Designing a minibinder for a DUF4258 domain-containing protein

The target is a DUF4258 domain-containing protein from the Bacillus cereus group.

Target sequence: MSNSYFSYELSRIRKSLKEQRVLIGGHTELRCMKRGYFRKDIISCLNSGEITRVQNDSDDTKYIIEGEDSDGNPVVAVVAIRNMVEFDFKLVTFMPPVDNKRFSRVIGIKDTISYRVAI

Starting binder sequence: MSAAERARRYERQMREGDRYFDEFYAIVRSGASKRYILRELSRLKERVEAVMADPDAEDFLRDRLAVLRGGINSAIREIARRPD

Structure prediction before any mutation:
Amino acid sequence: MSNSYFSYELSRIRKSLKEQRVLIGGHTELRCMKRGYFRKDIISCLNSGEITRVQNDSDDTKYIIEGEDSDGNPVVAVVAIRNMVEFDFKLVTFMPPVDNKRFSRVIGIKDTISYRVAI
Amino acid sequence: MSAAERARRYERQMREGDRYFDEFYAIVRSGASKRYILRELSRLKERVEAVMADPDAEDFLRDRLAVLRGGINSAIREIARRPD
């Protein structure tokens, strides 16, 4: 069976992560903290996971990345493209998967204006 | 189609998608004139759209190229704003 065909895109996200160009807004960071996630969990997911789905609505593209947090538990990250030329990405959502297939389709959450901090 | 033939088809289309991304970055990083870059991005967009319309294109290739098309559109808008 074929493996992920988004390995090119994922390598770009990982390179951006190493270069501190994957940002998190204040709203998203607060929600992560309420769920008990730290930046190490986000880094773990992006480095261990795979892009399982792409949401492409007009010029708003999001990658759904299913991976593991730093403890090895399954987790889902939603990463939006901010600037494809400059490899700027933003973490939009970071949540545990649910038991059903509903969360393999992450419902788009509109970004709110927030402060940005490099992961 | 055999499993081996299916794997080769997918690998071929994965490499095809990678080549279109490489072309995009080569254009935007070329250091060429604004007019040249905008022209080449428009031409790349047409080729990308043609591949997306090809009935032989796999869904993953169409999804990847839809992302690239969005990136091309965004780059065209950004570059068009630059002073000449």
């Amino acid at each position: 069976m074929s493996n992920s065909y988004f390995s090119y895109e994922l390598s770009r996200i990982r390179k951006s992560l190493k270069e501190q160009r994957v940002l998190i807004g204040g709203h998203t960071e607060l929600r992560c903290m309420k769920r008990g996630y730290f930046r190490k969990d986000i880094i773990s997911c992006l480095n261990s996971g795979e892009i399982t789905r792409v949401q492409n609505d007009s010029d708003d593209t999001k990658y759904i990345i299913e991976g593991e947090d730093s403890d090895g538990n399954p987790v889902v990250a939603v990463v939006a493209i901010r600037n494809m030329v400059e490899f700027d990405f933003k973490l939009v959502t970071f949540m545990p998967p649910v038991d059903n297939k509903r969360f393999s389709r992450v419902i788009g959450i509109k970004d709110t204006i927030s402060y940005r901090v490099a992961i | 189609m055999s499993a081996a033939e299916r794997a080769r088809r997918y690998e071929r289309q994965m490499r095809e998608g990678d080549r279109y991304f490489d072309e995009f970055y080569a254009i935007v990083r070329s250091g060429a004139s604004k007019r040249y870059i905008l022209r080449e991005l428009s031409r790349l967009k047409e080729r990308v759209e043609a591949v997306m319309a090809d009935p032989d294109a796999e869904d993953f290739l169409r999804d990847r190229l839809a992302v690239l098309r969005g990136g091309i559109n965004s780059a065209i808008r950004e570059i068009a704003r630059r002073p000449d």

All structures and binding effects here, however plausible, are computed rather than measured.

In round 1, what are the binder mutations F60M, G71L and R77L likely to do to binding?

Result: Likely diminish it greatly. In helix 3 of the starting binder, F60 rests against target Y5, G71 grazes target M84, and R77 forms a salt bridge with target D59 that leucine cannot make. The variant has no reliable placement, so the start remains the working design.

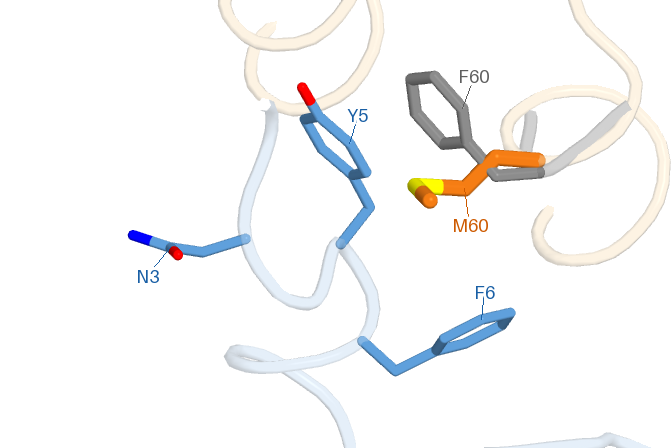
F60M overlaid on the earlier pose near target N3, Y5 and F6, with the old side chain gray, the new one orange and target residues blue. Dashes in these pictures mark polar contacts in a single prediction; some don't hold up in repeat predictions, and the text doesn't count them.

In round 2, do M14K, F21M and R29M compromise recognition of the target?

Result: No, predicted recognition improves greatly, and all three are kept. In helix 1, K14 retains methionine's contact with target Y5, reaches S4 and hydrogen-bonds to S7. M21 keeps target Y8 and M84 but releases E9, while M29 touches target F87 as arginine did. The new hydrogen bond may help, though no mutation is tested alone.

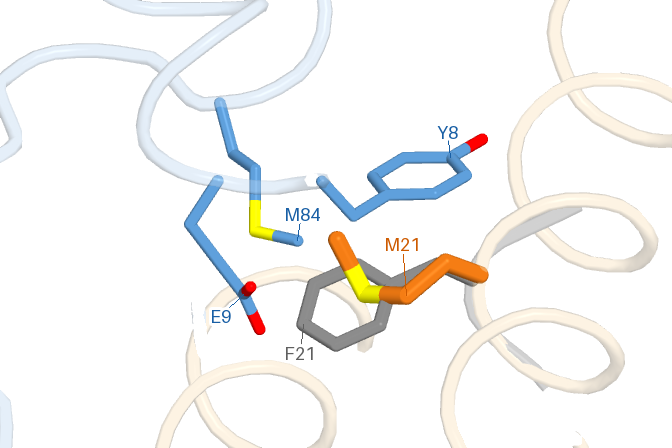
F21M with target Y8, E9 and M84.

In round 3, do M21L and M29F improve predicted binding?

Result: Yes, and both join the working design. L21 stays against target Y8 and trades M84 for E9. F29 touches target V85 as well as F87, so its broad ring plausibly covers this hydrophobic patch better than methionine.

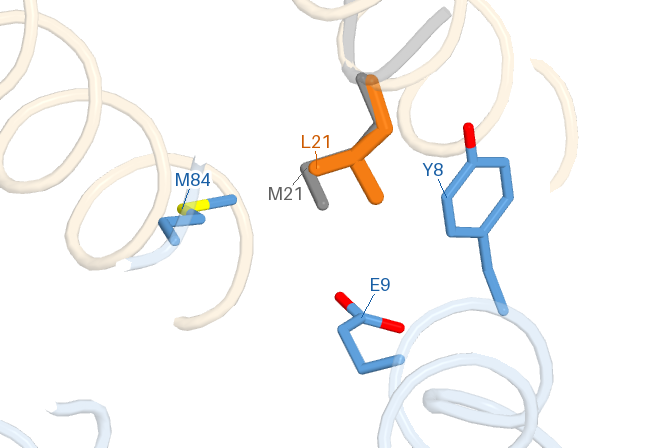
M21L with target Y8, E9 and M84.

In round 4, what are F29E, F60E and G71V likely to do to binding?

Result: Likely weaken it sharply, so they are dropped. No dependable complex emerges. Charged glutamates replace the rings that meet target V85, F87 and Y5, probably a poor match for those surfaces, while valine adds bulk near target M84.

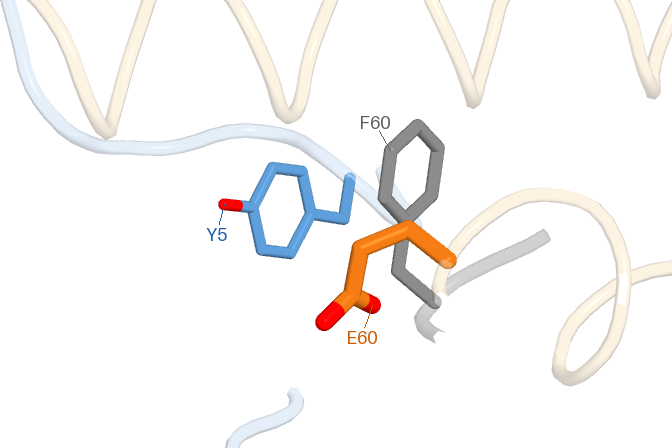
F60E overlaid on the earlier pose near target Y5.

In round 5, do Y10F and F29R compromise recognition?

Result: No, predicted recognition is about the same, and the working design stands. F10 meets target Y5 just as tyrosine did. R29 exchanges the ring's contacts with target V85 and F87 for a hydrogen bond to the V85 backbone, which may compensate.

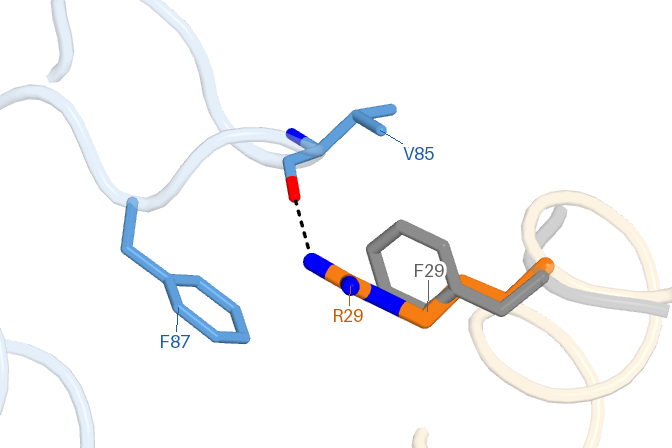
F29R with target V85 and F87.

In round 6, do D22N and V67I improve binding?

Result: No, predicted binding is far worse, and neither is kept. N22 preserves the hydrogen bond to target Y8, and I67 in helix 3 reaches beyond target T61 to V54 and N56. However, binder F24 and F29 lose target V85, so the extra bulk may unseat helix 1.

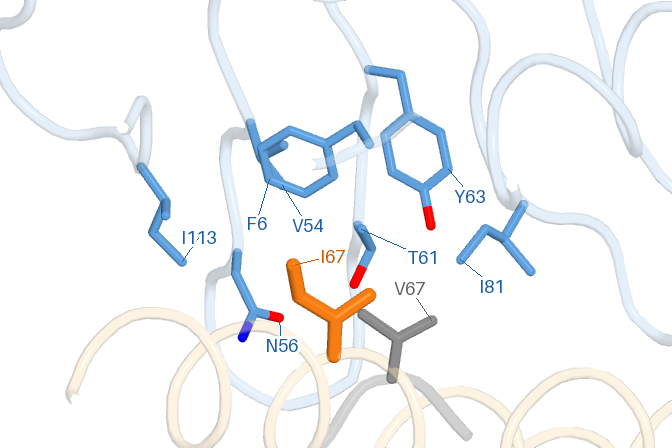
V67I with target V54, N56, T61 and Y63.

In round 7, what are L21Y, D63E, R64I and L68W likely to do to binding?

Result: Likely diminish it greatly, so they are discarded. The binder adopts a different pose, with none of the new residues steadily touching the target. R64 in helix 3 had lain against target F6, hydrogen-bonded to the Y5 backbone and paired with E9. Isoleucine cannot make those polar links, and the larger rings may crowd target Y8 and M84.

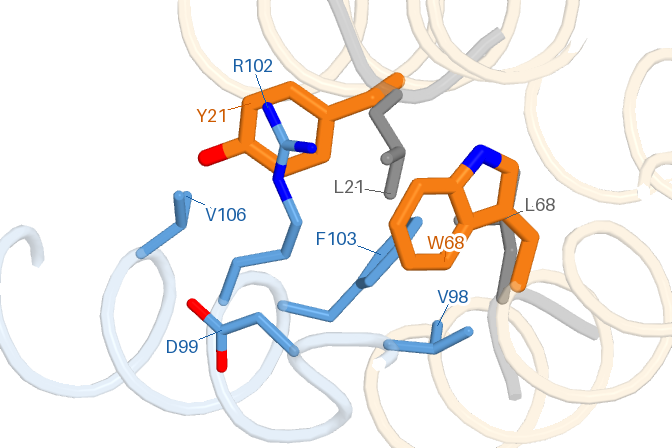
L21Y and L68W, with the old binder overlaid on the new pose, near target V98, R102 and F103.

In round 8, do D18L, F29Y and F60L compromise recognition?

Result: Yes, severely in the prediction, and all are dropped. The original residues touch target Y8, the V85 and F87 patch, and Y5, respectively. The variant cannot be placed with confidence, leaving the cause unclear.

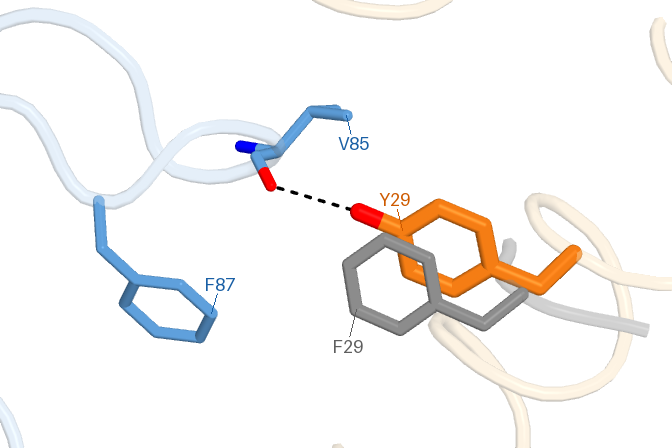
F29Y with target V85 and F87.

In round 9, do L21A and R64S improve binding?

Result: No, predicted binding falls steeply, so the working design stays. No trustworthy pose is found. Alanine offers target Y8 much less surface than leucine, and serine is probably too short to replace arginine's links to target Y5, F6 and E9.

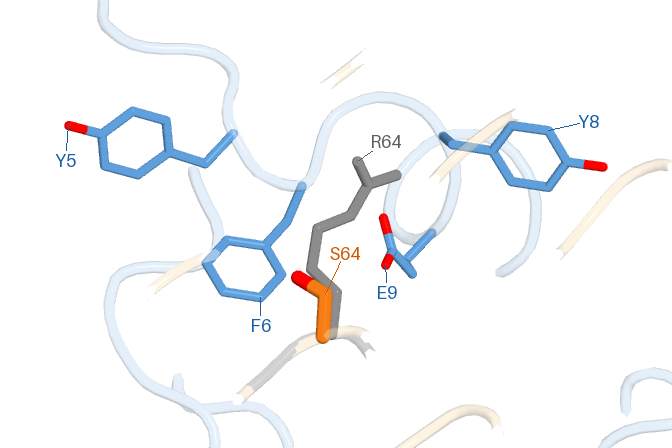
R64S overlaid on the earlier pose near target Y5, F6 and E9.

In round 10, what are K14R, L21V, Y25D and R64Q likely to do to binding?

Result: Likely reduce it drastically, and none is kept. The binder's placement becomes uncertain. Y25 in helix 1 had touched target Y8, M84 and F87 and hydrogen-bonded to the M84 backbone, a reach aspartate lacks. Glutamine cannot form the salt bridge to target E9, and the other mutations disturb positions facing target S7 and Y8.

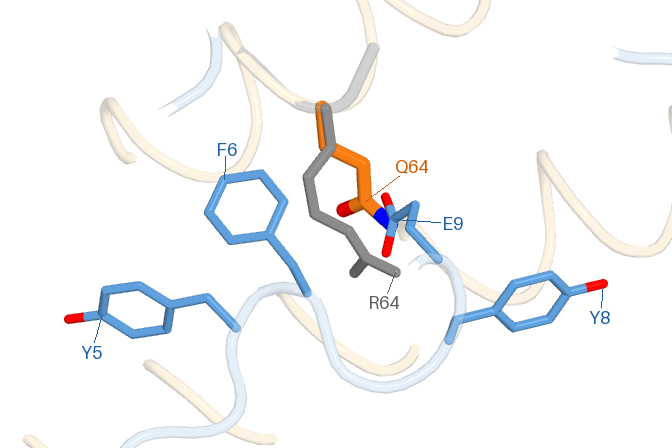
R64Q overlaid on the earlier pose near target Y5, F6 and E9.

In round 11, do D18E and L21K compromise recognition?

Result: Yes, predicted recognition suffers badly, and both are rejected. D18 and L21 lie against target Y8, and the variant has no convincing pose. Longer, charged side chains may fit poorly around that ring, even with acidic target E9 near the lysine.

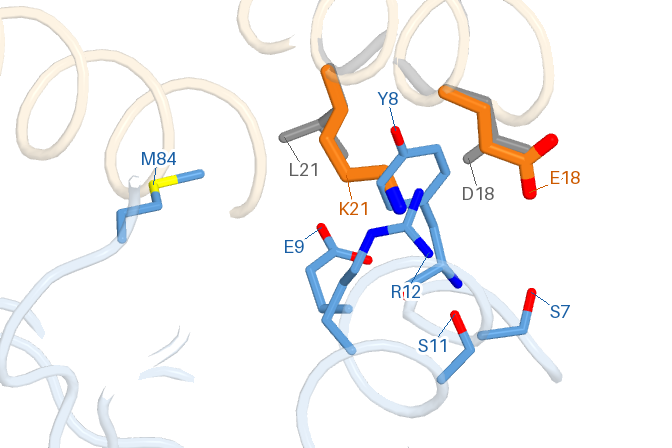
L21K and D18E overlaid on the earlier pose near target Y8, E9 and R12.

In round 12, do A7Q, Y10F, R43A and L61F improve predicted binding?

Result: Yes, and all four enter the working design. F10 keeps tyrosine's contact with target Y5, while the other positions make no lasting target contact before or after. Binder F24 gains target M84, but L21 loses target E9 and Y25 loses target Y8. These contacts do not explain the gain.

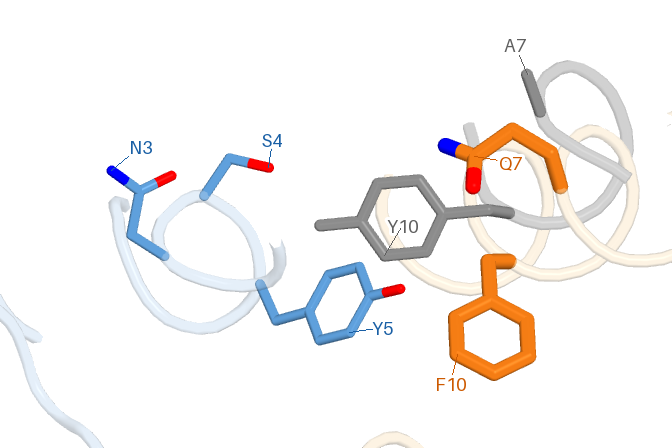
Y10F and A7Q with target N3, S4 and Y5.

In round 13, what are D18Q, D22N, R64H and L68Y likely to do to binding?

Result: Likely diminish it greatly, so they are set aside. No reliable complex forms in the model. Both aspartates beside target Y8 lose their charge, and a ring arrives near target M84. Histidine, short and mostly neutral, is probably a poor substitute for arginine opposite target E9.

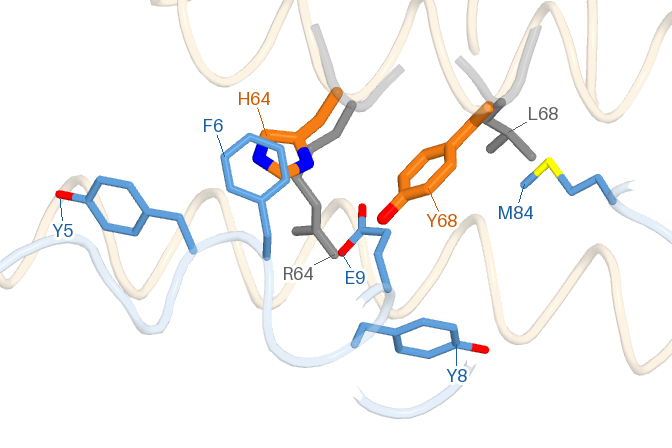
R64H and L68Y overlaid on the earlier pose near target Y5, E9 and M84.

In round 14, do A66S, V67I and E78Y compromise recognition?

Result: Yes, the predicted loss is large, and none is retained. S66 still only brushes target N56, and I67 keeps target T61. In helix 3, Y78 trades glutamate's hydrogen bond to target N83 for contact with M84. The binder shifts, and its F24 loses target M84 and V85, perhaps displaced by the added bulk.

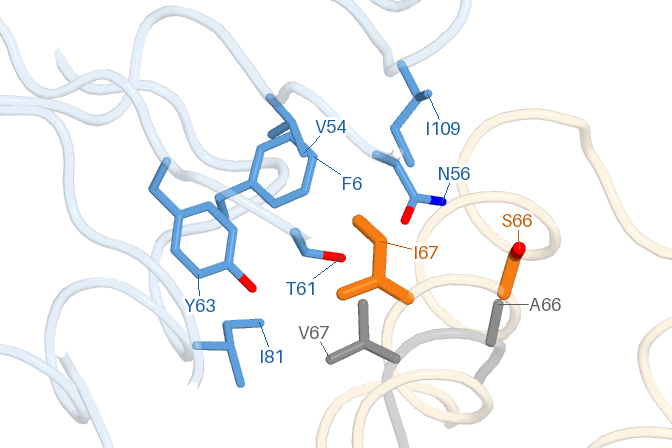
V67I and A66S with target V54, N56 and T61.

In round 15, do D22A, G71V and I79L improve binding?

Result: No, predicted binding is much worse, so they are dropped. A22 touches target Y8 but cannot hydrogen-bond to it, V71 meets target I81, and position 79 stays out of contact. The pose shifts and binder Y25 loses target M84, suggesting that valine may act as a wedge.

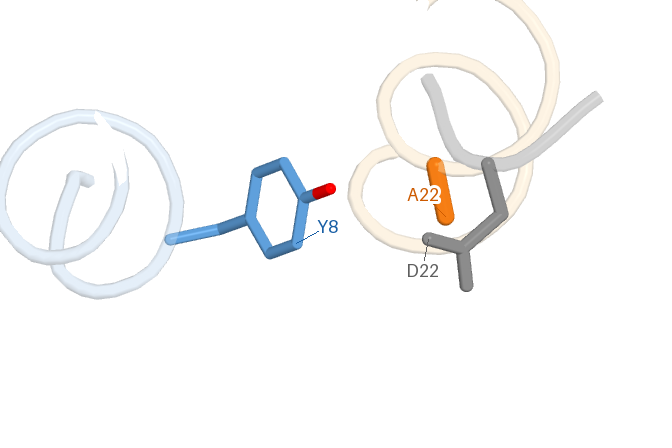
D22A with target Y8.

In round 16, what are L21M and V28L likely to do to binding?

Result: Likely weaken it greatly, leaving the working design unchanged. M21 adds target M84 to its Y8 contact. L28 in helix 1 still touches target V85, but binder F24 and F29 no longer do. Since methionine served at position 21 in round 2, crowding by L28 is the likelier, though unproven, cause.

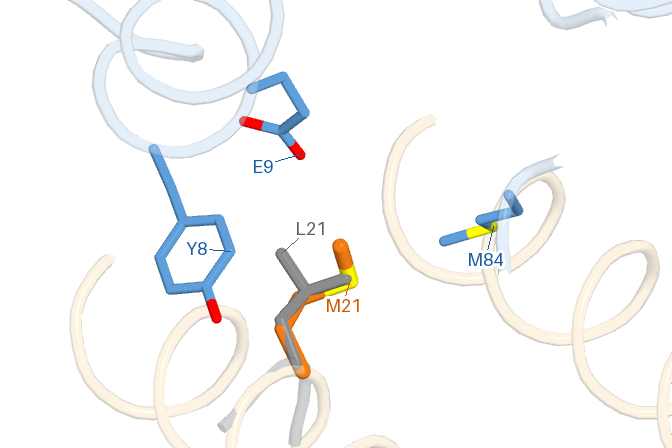
L21M with target Y8, E9 and M84.

In round 17, do K14Q, A75M and E78Q compromise recognition?

Result: Yes, predicted recognition drops steeply, and they are discarded. Q14 hydrogen-bonds to the backbone of target S4 and Y5 instead of to S7. M75 presses against target V85, and Q78 loses the hydrogen bond to target N83. Binder F24, F29 and F60 lose target M84, F87 and F6, respectively, which may outweigh the new contacts.

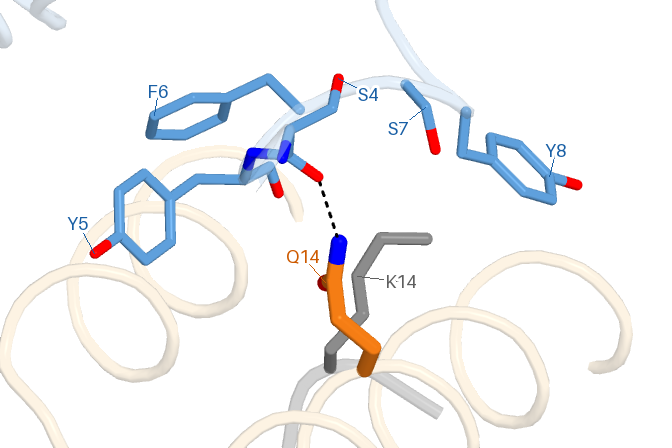
K14Q with target S4, Y5 and S7.

In round 18, do R6E, L21V, D22E and F60L improve binding?

Result: No, predicted binding is far worse, and none carries forward. Position 6 remains out of contact, V21 touches target Y8 and E9, and L60 keeps target Y5 and F6. E22 loses the hydrogen bond to target Y8, perhaps because it is too long. As the pose shifts, binder K14 loses its bond to target S7, and F24 leaves target M84 and V85.

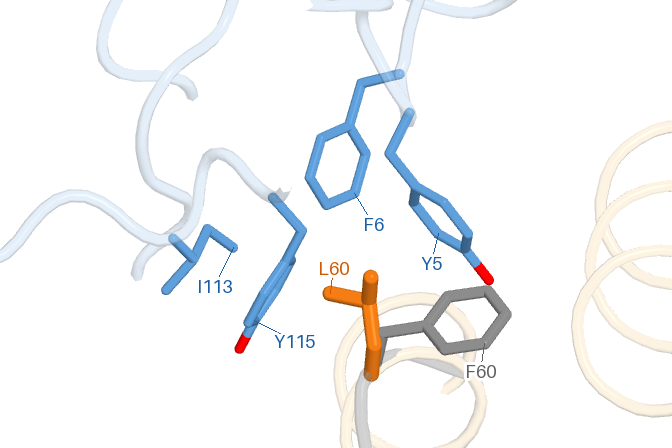
F60L, with the old binder overlaid on the new pose, near target Y5 and F6.

In round 19, what are L21M, V28L and R64A likely to do to binding?

Result: Likely diminish it greatly, so they are rejected. The first two mutations still gave a defined pose in round 16, but adding R64A leaves none. This suggests that arginine's links to target Y5, F6 and E9 help anchor the binder.

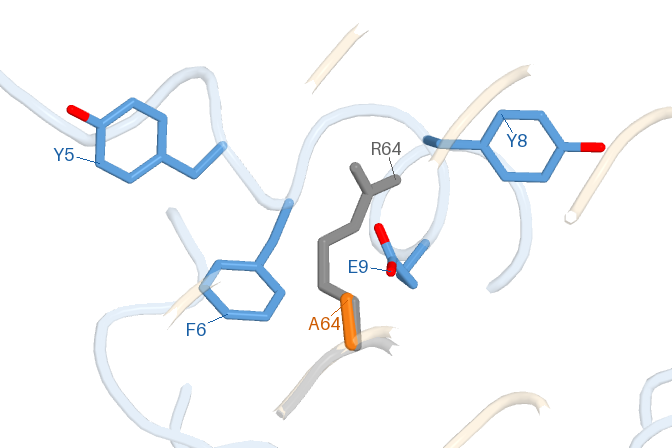
R64A overlaid on the earlier pose near target Y5, F6 and E9.

The best design overall comes from round 12 and carries A7Q, Y10F, M14K, F21L, R29F, R43A and L61F. It is predicted to bind far better than the start, with a confidently modelled interface.

Final binder sequence: MSAAERQRRFERQKREGDRYLDEFYAIVFSGASKRYILRELSALKERVEAVMADPDAEDFFRDRLAVLRGGINSAIREIARRPD

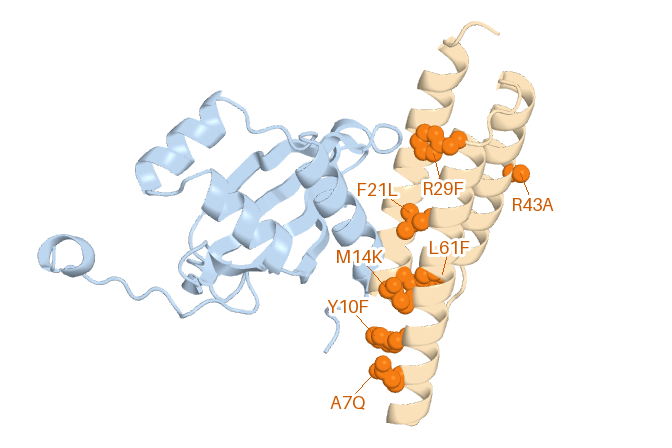
The final complex, with the target pale blue, the binder pale orange and side chains that differ from the start as orange spheres.

Along the target's helix, the predictions favor aromatic binder residues at 10 and 60 against Y5, and lysine at 14 reaching S7. They favor aspartates at 18 and 22 and leucine at 21 around target Y8, with D22 supplying a hydrogen bond. Arginine at 64 suits target Y5, F6 and E9, and every variant replacing it fares far worse.

At the target's M84, V85 and F87 patch, the predictions favor binder F24, Y25 with its hydrogen bond to the M84 backbone, compact V28, and F29, although arginine appears tolerable at 29. Binder V67 against target T61 and E78 bonded to target N83 complete the interface.

Because mutations come in groups, the warnings are inferences. The predictions favor avoiding extra bulk at binder positions 28, 67, 68 and 71, very small or charged residues at 21, and acidic replacements for the rings at 25, 29 and 60. New contacts tend not to pay when they loosen the binder's hold on target M84 and V85.